# Nanobody design against a clostridial ribonuclease P protein

Target, the ribonuclease P protein component from Clostridia: MAKIQTLTLNKEFKRAYYRGRSFATPVLVVYALKNRSGENRLGLTATKKVGKAVKRNRARRVMREAFYLIEQELAQGYDFVLVARVRTAFVSMQQVLEALRRACEKLGLLR

Starting nanobody, numbered sequentially along its chain: QVQLQESGGGLVQPGSSLRLSCAASGFTNYAYYMHWVRQAPGKGPEWVSSIDLFSGDTNYATSVKGRFSISRDNPSKTLYLQMNSLRPEDSAVYYCARGPTDELDVDDLDPEYRGQGTQVTVSS

Co-folded model of the target and the binder:
């Protein structure tokens, strides 16, 4: 089921953070940066502010699931980094998806 | 692109106050966390304070809590650090920096993502 490539290097995350466009919602922050590969890649960040490991793992999981559901609606060729907020671990996957869709719309990344 | 420029430093006596400013340009969105970091001669960088630009939440290093106050003027996109009851150990170059999350890695802070700094010297 790993059809979508993932970011694995710290420098890839930093590039998206600092050179990409971003939009924050109460549920998550989205960073997006045009890449050279032509396909979307996904990075997930949950800092200690989110909570302990169980909460951080849930936050990452719900963001990953939401991204997989919306990915076909997105422009291609971008590195996406999704940053969890405190609420991410406490809302439904559907609420994460709605926030993600709104953020991508504001960033001009829906097709 | 985001550009940061600090100002407001100077030479003051202990117990004095200063207000530092950080002018930011090039923001397309208010998704950033902003930080103040300082570096004294011969020492590593030290995190001072942070603000979450979305929620307005602030945080401070123990060494400055109660004396320093971070704030942001959203219309002007200017970050401030009000420094009261200054002590000689507060002497340093002060930098503002944008951070992608609520945690800032002060030891790996790319100069592109901070300003040039403003010198604060507190001397008796």
């Amino acid at each position: 089921m790993a059809k979508i490539q993932t970011l694995t290097l710290n420098k890839e995350f930093k590039r998206a953070y600092y050179r990409g466009r971003s939009f924050a919602t109460p549920v998550l922050v989205v960073y997006a940066l045009k890449n050279r590969s032509g396909e979307n890649r996904l990075g997930l960040t949950a800092t200690k502010k989110v909570g302990k490991a169980v909460k951080r793992n849930r936050a990452r999981r719900v963001m990953r699931e939401a991204f997989y559901l919306i990915e076909q609606e997105l422009a291609q060729g971008y590195d996406f980094v999704l940053v969890a907020r405190v609420r991410t671990a406490f809302v439904s996957m559907q609420q994460v998806l709605e926030a993600l869709r709104r953020a991508c719309e504001k960033l001009g990344l829906l097709r | 692109q985001v550009q940061l420029q600090e100002s407001g430093g100077g030479l003051v006596q202990p117990g004095s106050s200063l207000r530092l400013s950080c002018a930011a340009s090039g923001f397309t969105n208010y998704a950033y966390y902003m930080h103040w970091v300082r570096q004294a001669p011969g020492k590593g960088p030290e995190w001072v304070s942070s603000i979450d630009l979305f929620s307005g939440d602030t945080n401070y290093a123990t060494s400055v809590k109660g004396r320093f106050s971070i704030s942001r003027d959203n219309p002007s996109k200017t970050l401030y650090l009000q420094m009261n009851s200054l002590r000689p150990e507060d002497s340093a170059v002060y930098y503002c920096a944008r951070g992608p999350t609520d945690e800032l890695d002060v030891d790996d802070l790319d100069p592109e993502y901070r300003g040039q700094g403003t010198q604060v010297t507190v001397s008796s």

All structures and outcomes here were predicted by a model rather than measured, and real binding may differ.

## 1. D52T+S55G

D52T+S55G made the nanobody less likely to bind, by the model. In CDR2, D52 had formed a salt bridge with target R85, which S55 only grazed. The variant could not be placed reliably, possibly because neither new residue offered the arginine a negative charge.

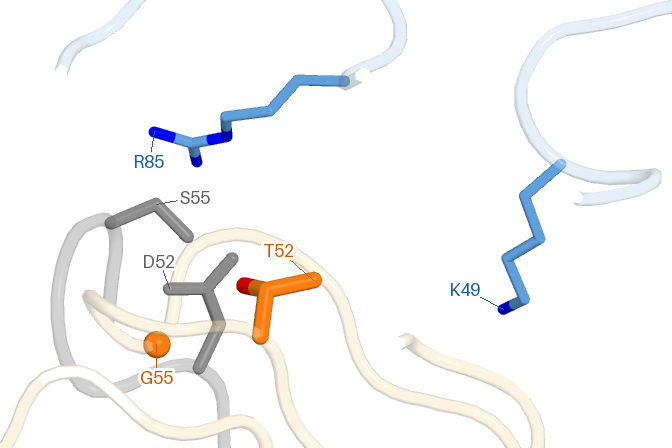
D52T+S55G near target K49 and R85, with old side chains in gray, new ones in orange and target residues in blue. Only one of the repeated predictions is pictured each time, with dashes for its possible hydrogen bonds; only those that persist from model to model count as bonds in the text.

## 2. N29V+P100I

With N29V+P100I, predicted binding became less likely. Binder N29 had hydrogen-bonded to the backbone of target S22, while P100 lay against target Y17 and Y18. Valine cannot make that side-chain bond, and isoleucine may have loosened CDR3, but there was no dependable structure to check.

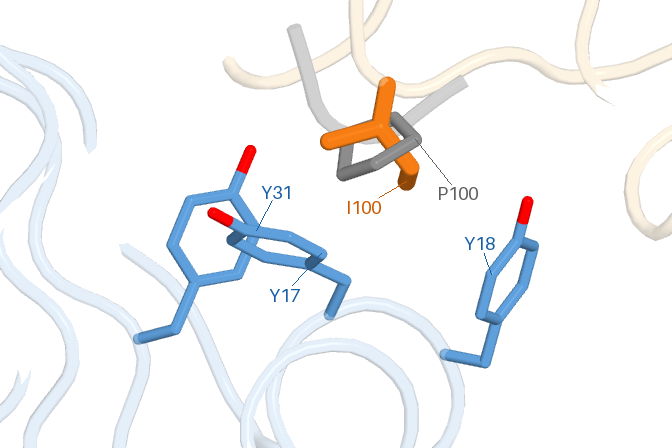
P100I beside target Y17, Y18 and Y31.

## 3. N29F+F54L+E103D

The model rated N29F+F54L+E103D less likely to bind than the starting nanobody. Binder N29 and E103 had hydrogen-bonded to the target backbone at S22 and K48, and F54 had covered target A24, T25, P26 and R85. The new arrangement was uncertain, and no single mutation could be blamed.

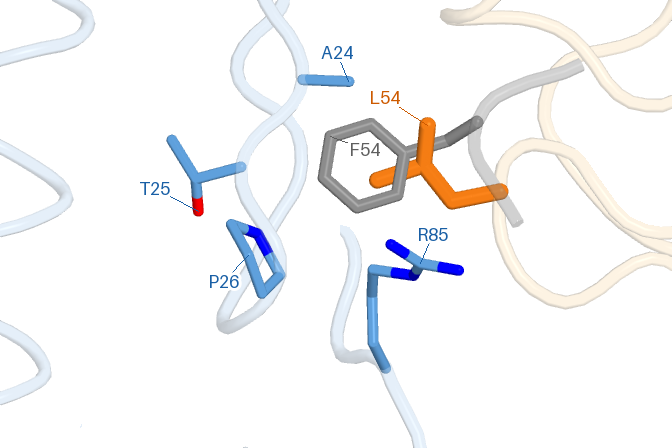
F54L with target A24, T25, P26 and R85.

## 4. Y30N+Y32F

Y30N+Y32F was more likely to bind, by the model, and became the working design. Neither CDR1 tyrosine had engaged the target much. Now N30 hydrogen-bonded to the backbone of target G20, and F32 settled against target S22, F23, A24, V29 and Y31. Losing the hydroxyl may have suited the ring to this largely nonpolar strand surface, though either mutation could have supplied the gain.

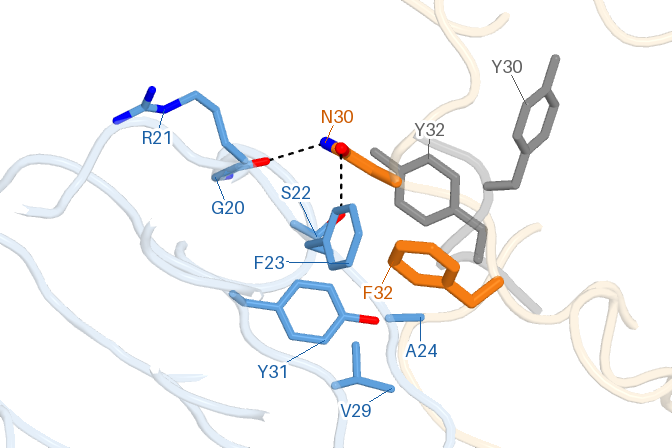
Y30N+Y32F with target G20 through A24, V29 and Y31.

## 5. F32S+S55D

Adding F32S+S55D raised the predicted likelihood of binding, and both mutations were carried forward. S32 traded the ring's broad packing for a hydrogen bond to target Y31, and binder N30 lost its backbone bond. D55 formed a salt bridge with target R85, which serine had hardly reached. The new polar contacts may together have outweighed those losses.

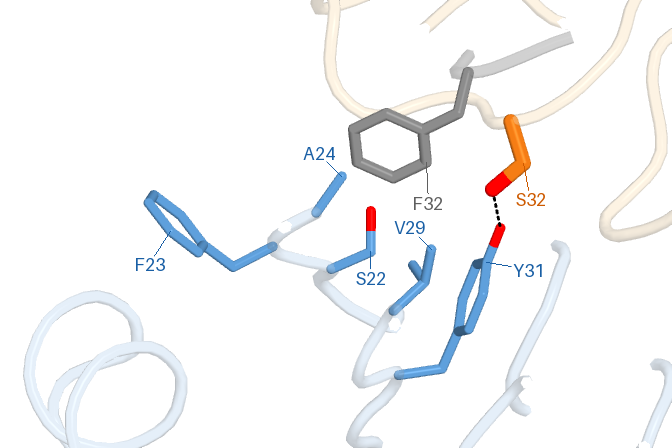
F32S beside target S22, F23, A24, V29 and Y31.

## 6. D52W+D55Q+T101A

D52W+D55Q+T101A left the nanobody far less likely to bind, according to the model. In the working design, D52 paired with target K49 and R85, D55 with R85, and T101 rested on target T47. No reliable complex emerged, plausibly because two acids facing a basic patch were gone.

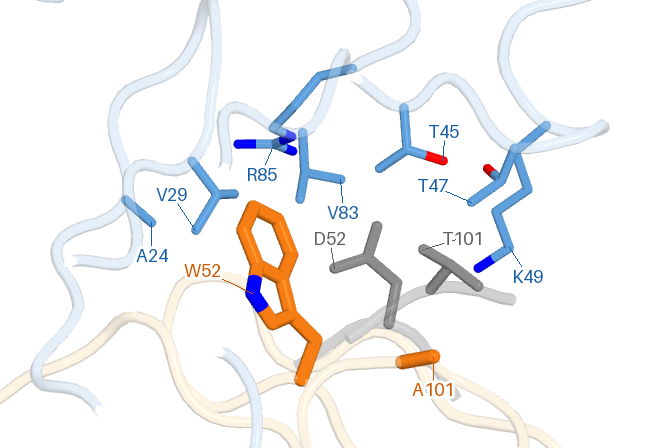
D52W+T101A among target residues including T47, K49 and R85.

## 7. S32R+D102S

Binding was predicted to be far less likely with S32R+D102S. Binder S32 had hydrogen-bonded to target Y31, while D102 bonded to target T47 and leaned on K49. The model could not settle on a placement. Adding a bulky cation and removing an acid probably suited this positively charged surface poorly.

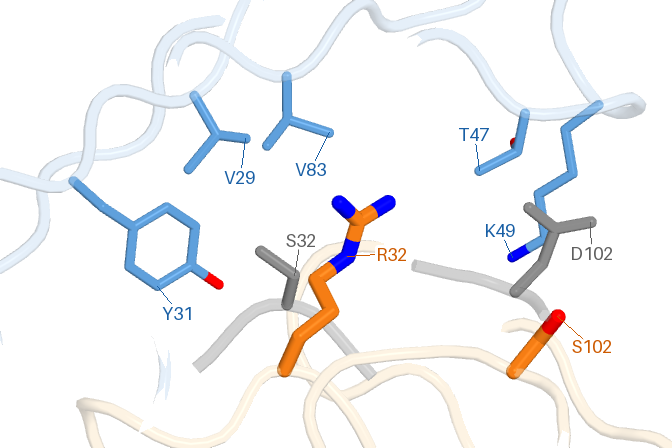
S32R+D102S near target V29, Y31, T47 and K49.

## 8. R98F+P100Q

By the model, R98F+P100Q was far less likely to bind. Binder R98 had held target Y18 through hydrogen bonds and packing, and P100 had sat against target Y17 and Y31. The new contacts were uncertain, but losing arginine's hydrogen-bond donors and proline's rigidity may have disturbed the fit of CDR3 against these tyrosines.

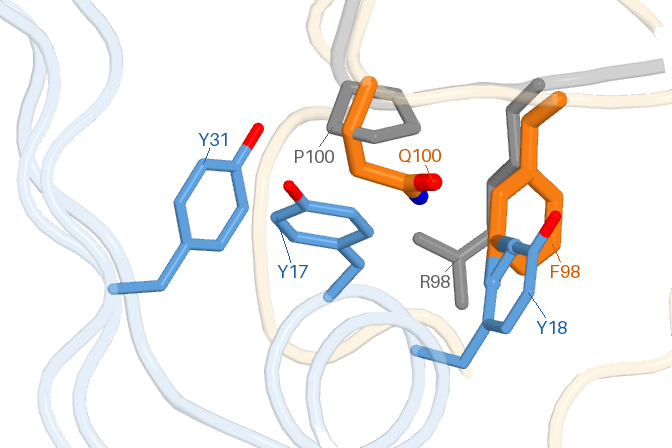
R98F+P100Q with target Y17, Y18 and Y31.

## 9. D102K+Y113P

D102K+Y113P sharply lowered the modelled likelihood of binding. Binder D102 had contacted target T47 and K49, and Y113 had rested against target Y18. Charge repulsion near K49 and the loss of an aromatic partner for Y18 were both plausible causes, although the variant had no trustworthy pose.

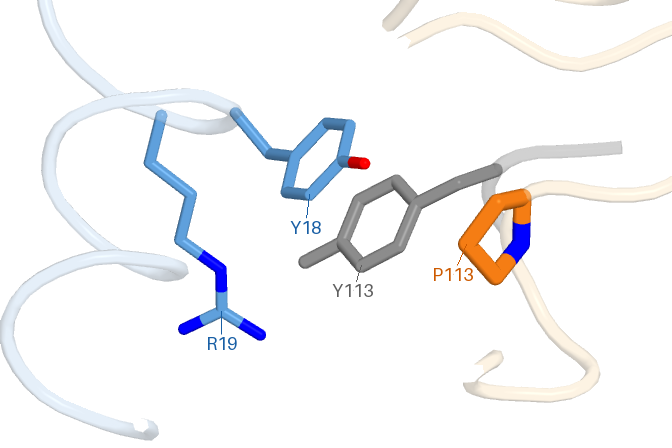
Y113P near target Y18 and R19, with the variant laid onto the working design's pose.

## 10. Y33D+P100M

The Y33D+P100M design came out far less likely to bind in the prediction. Binder Y33 had hydrogen-bonded to target K49, and P100 had packed against target Y17 and Y31. As with the earlier replacements of P100, no convincing complex formed. This suggested a need for proline, though it was never mutated alone.

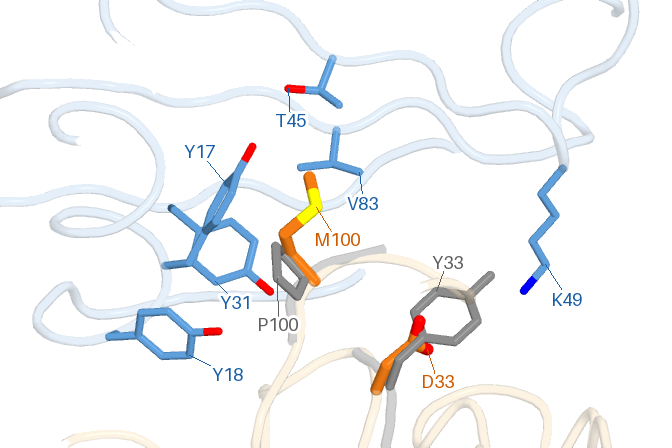
Y33D+P100M near target Y17, Y18, Y31 and K49.

## 11. S32P+D57N+E103R

S32P+D57N+E103R was less likely to bind than the working design, by the model. P32 packed against target A24 and V29 in place of serine's bond to Y31. N57 gave up a salt bridge to target K49, and R103 lost glutamate's contacts with target T47 and K48. Binder Y33 also let go of K49, and P100 stopped packing against Y31. Removing acids beside the target's lysines probably contributed.

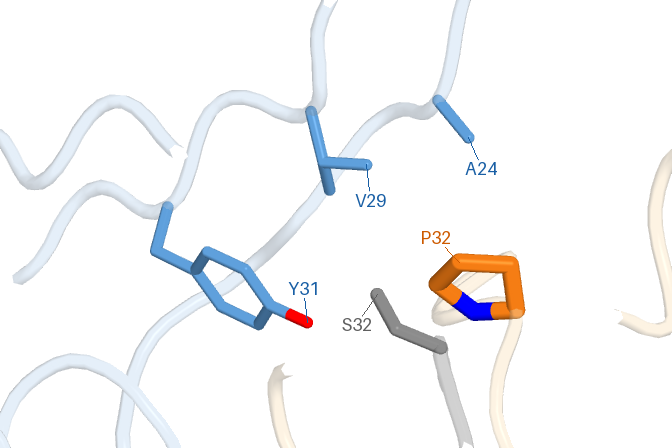
S32P beside target A24, V29 and Y31.

## 12. T28N+S32F+F54L

The model found T28N+S32F+F54L far more likely to bind, and it became the working design. F32 exchanged the hydrogen bond to target Y31 for packing on S22, A24 and V29. L54 kept target A24 and R85 but no longer reached T25 or P26. Binder position 28 made no stable contact before or after.

Elsewhere, binder D102 gained packing on target T47, and D108 a hydrogen bond to target N10. Binder Y33 lost its bond to target K49, while D52 and D55 lost their bridges to R85 and were both paired with K49. Since F54L had appeared in an unfavorable design and F32 had been removed in a favorable one, the benefit may have depended on the combination.

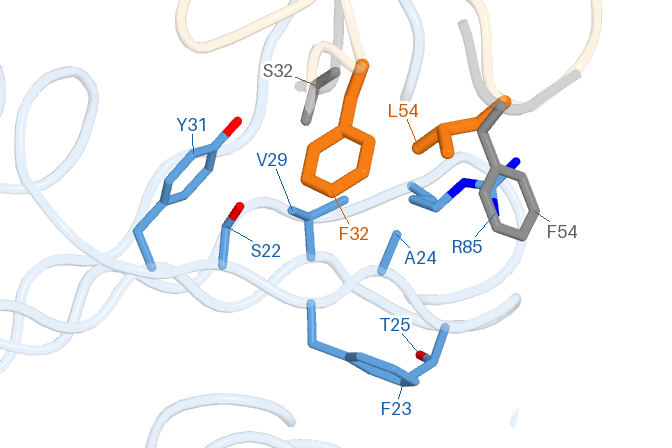
S32F+F54L with target residues including S22, A24, V29 and R85.

## 13. N30Y+L54F

Restoring two starting residues with N30Y+L54F made predicted binding far less likely. The local contacts did not explain this: binder position 30 still only brushed target S22, and position 54 still lay on target A24 and R85. Binder D108 lost its bond to target N10, while D52 regained target R85 and P100 added packing. At least one of N30 and L54 appeared to matter.

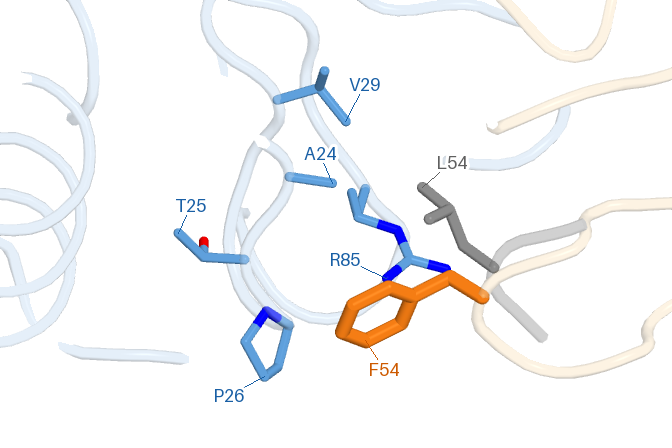
L54F near target A24, T25, P26, V29 and R85.

## 14. F32S+D108Y

With F32S+D108Y, the nanobody was far less likely to bind, by the model. S32 only skimmed the strand surface that phenylalanine had covered. Y108 lay against target K14 but lacked aspartate's salt bridge to it and hydrogen bond to target N10. The binder shifted, and its D52 and D55 paired with target R85 again. F32S had been part of a gain in design 5, so the loss may have come from D108Y or the changed background.

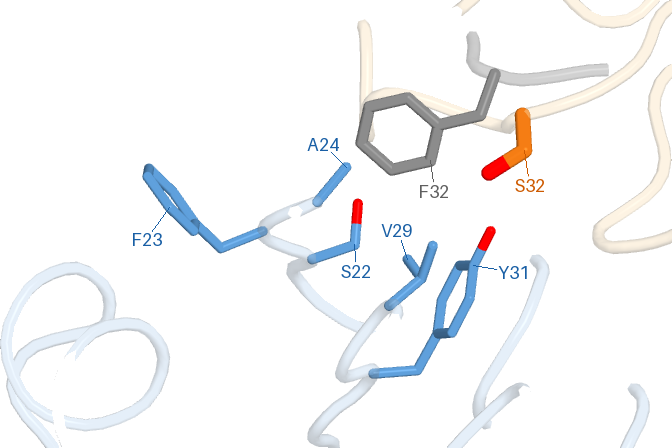
F32S with target S22, F23, A24, V29 and Y31.

## 15. D55Y+D57E

The computed likelihood of binding fell steeply with D55Y+D57E. Y55 rested on target R85 instead of pairing with K49, while E57 kept the K49 salt bridge without aspartate's packing. Binder D52 also switched from K49 to R85, and L54 lost touch with R85. Breaking up the acidic cluster around the lysine was a likely cause.

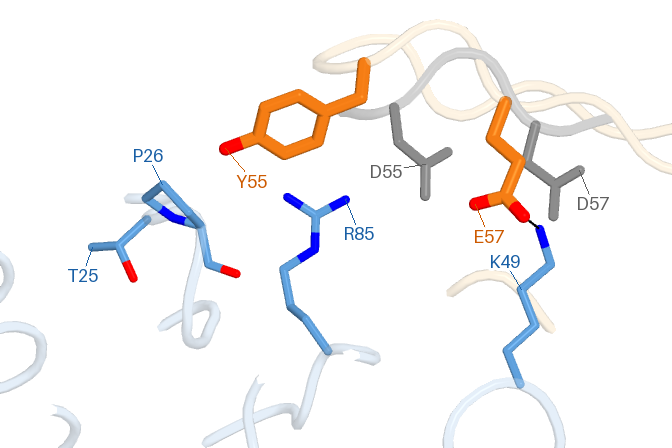
D55Y+D57E near target T25, P26, K49 and R85.

## 16. F32L+T101F+Y113F

F32L+T101F+Y113F made binding less likely in the model. L32 touched the target strands only lightly where phenylalanine had packed. F101 kept target T47 but exchanged V83 for Y17 and T45, and F113 still lay on target Y18. The pose moved, perhaps to accommodate the larger residue at 101, and binder D55 lost its salt bridge to target K49.

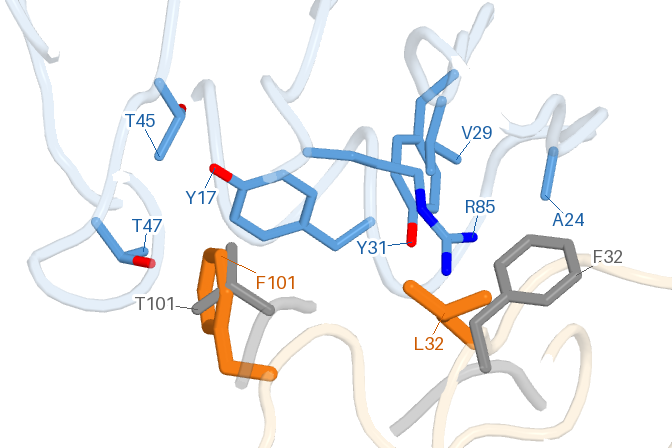
F32L+T101F among target Y17, A24, V29, T45 and T47.

## 17. F32V+D55S+E103D

By the model, F32V+D55S+E103D was far less likely to bind. V32 kept target A24 and V29 but lost S22, and the shorter D103 no longer bonded to the backbone of target K48. S55 could not form a salt bridge with target K49, and binder D52 and D57 lost theirs too, again suggesting that this cluster mattered.

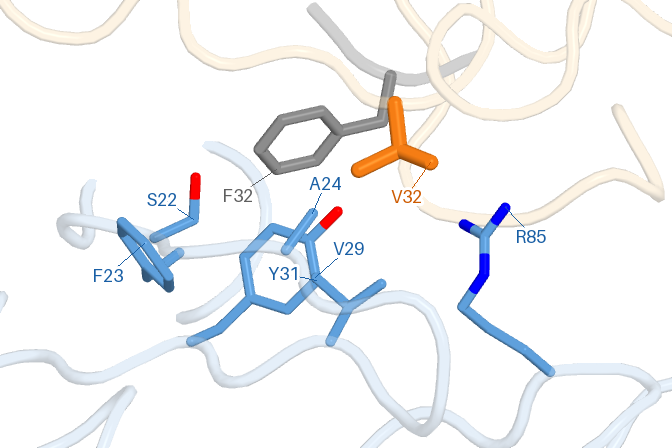
F32V beside target S22, A24, V29 and Y31.

## The final design and what the predictions favored

Design 12 was the best overall, carrying T28N+Y30N+Y32F+F54L+S55D. It had a confidently predicted interface and was far more likely to bind than the starting nanobody, by the model.

Final sequence: QVQLQESGGGLVQPGSSLRLSCAASGFNNNAFYMHWVRQAPGKGPEWVSSIDLLDGDTNYATSVKGRFSISRDNPSKTLYLQMNSLRPEDSAVYYCARGPTDELDVDDLDPEYRGQGTQVTVSS

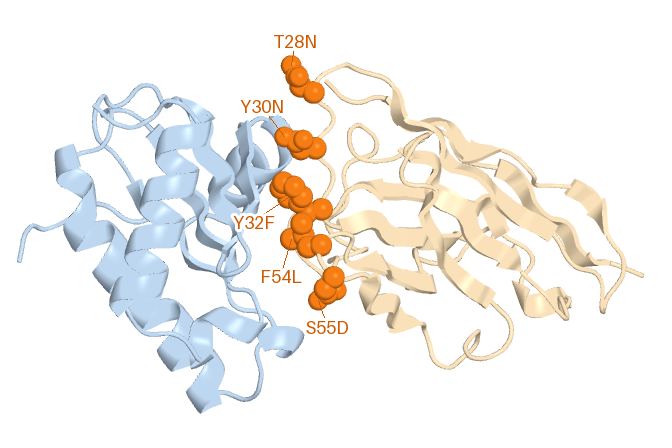
The whole final complex, with the target in pale blue, the binder in pale orange and side chains that differ from the start as orange spheres.

The predictions favored acidic side chains facing the target's basic residues: binder D52, D55 and D57 around K49, binder D108 and D110 at K14, and binder E112 at R19. In CDR3, T101, D102 and E103 gathered around target T47, with glutamate long enough to reach the K48 backbone.

They also favored nonpolar packing by binder F32 on target S22, A24 and V29, and by binder L54 on target A24 and R85, in combination with binder N30. Binder R98, P100 and an aromatic residue at 113 engaged the target's Y17, Y18 and Y31.

Designs that removed interface acids, added positive charges or replaced P100 all fared worse in the model, and regaining salt bridges to target R85 never made up for losses elsewhere. Because every design combined mutations, these preferences for individual positions remained inferences.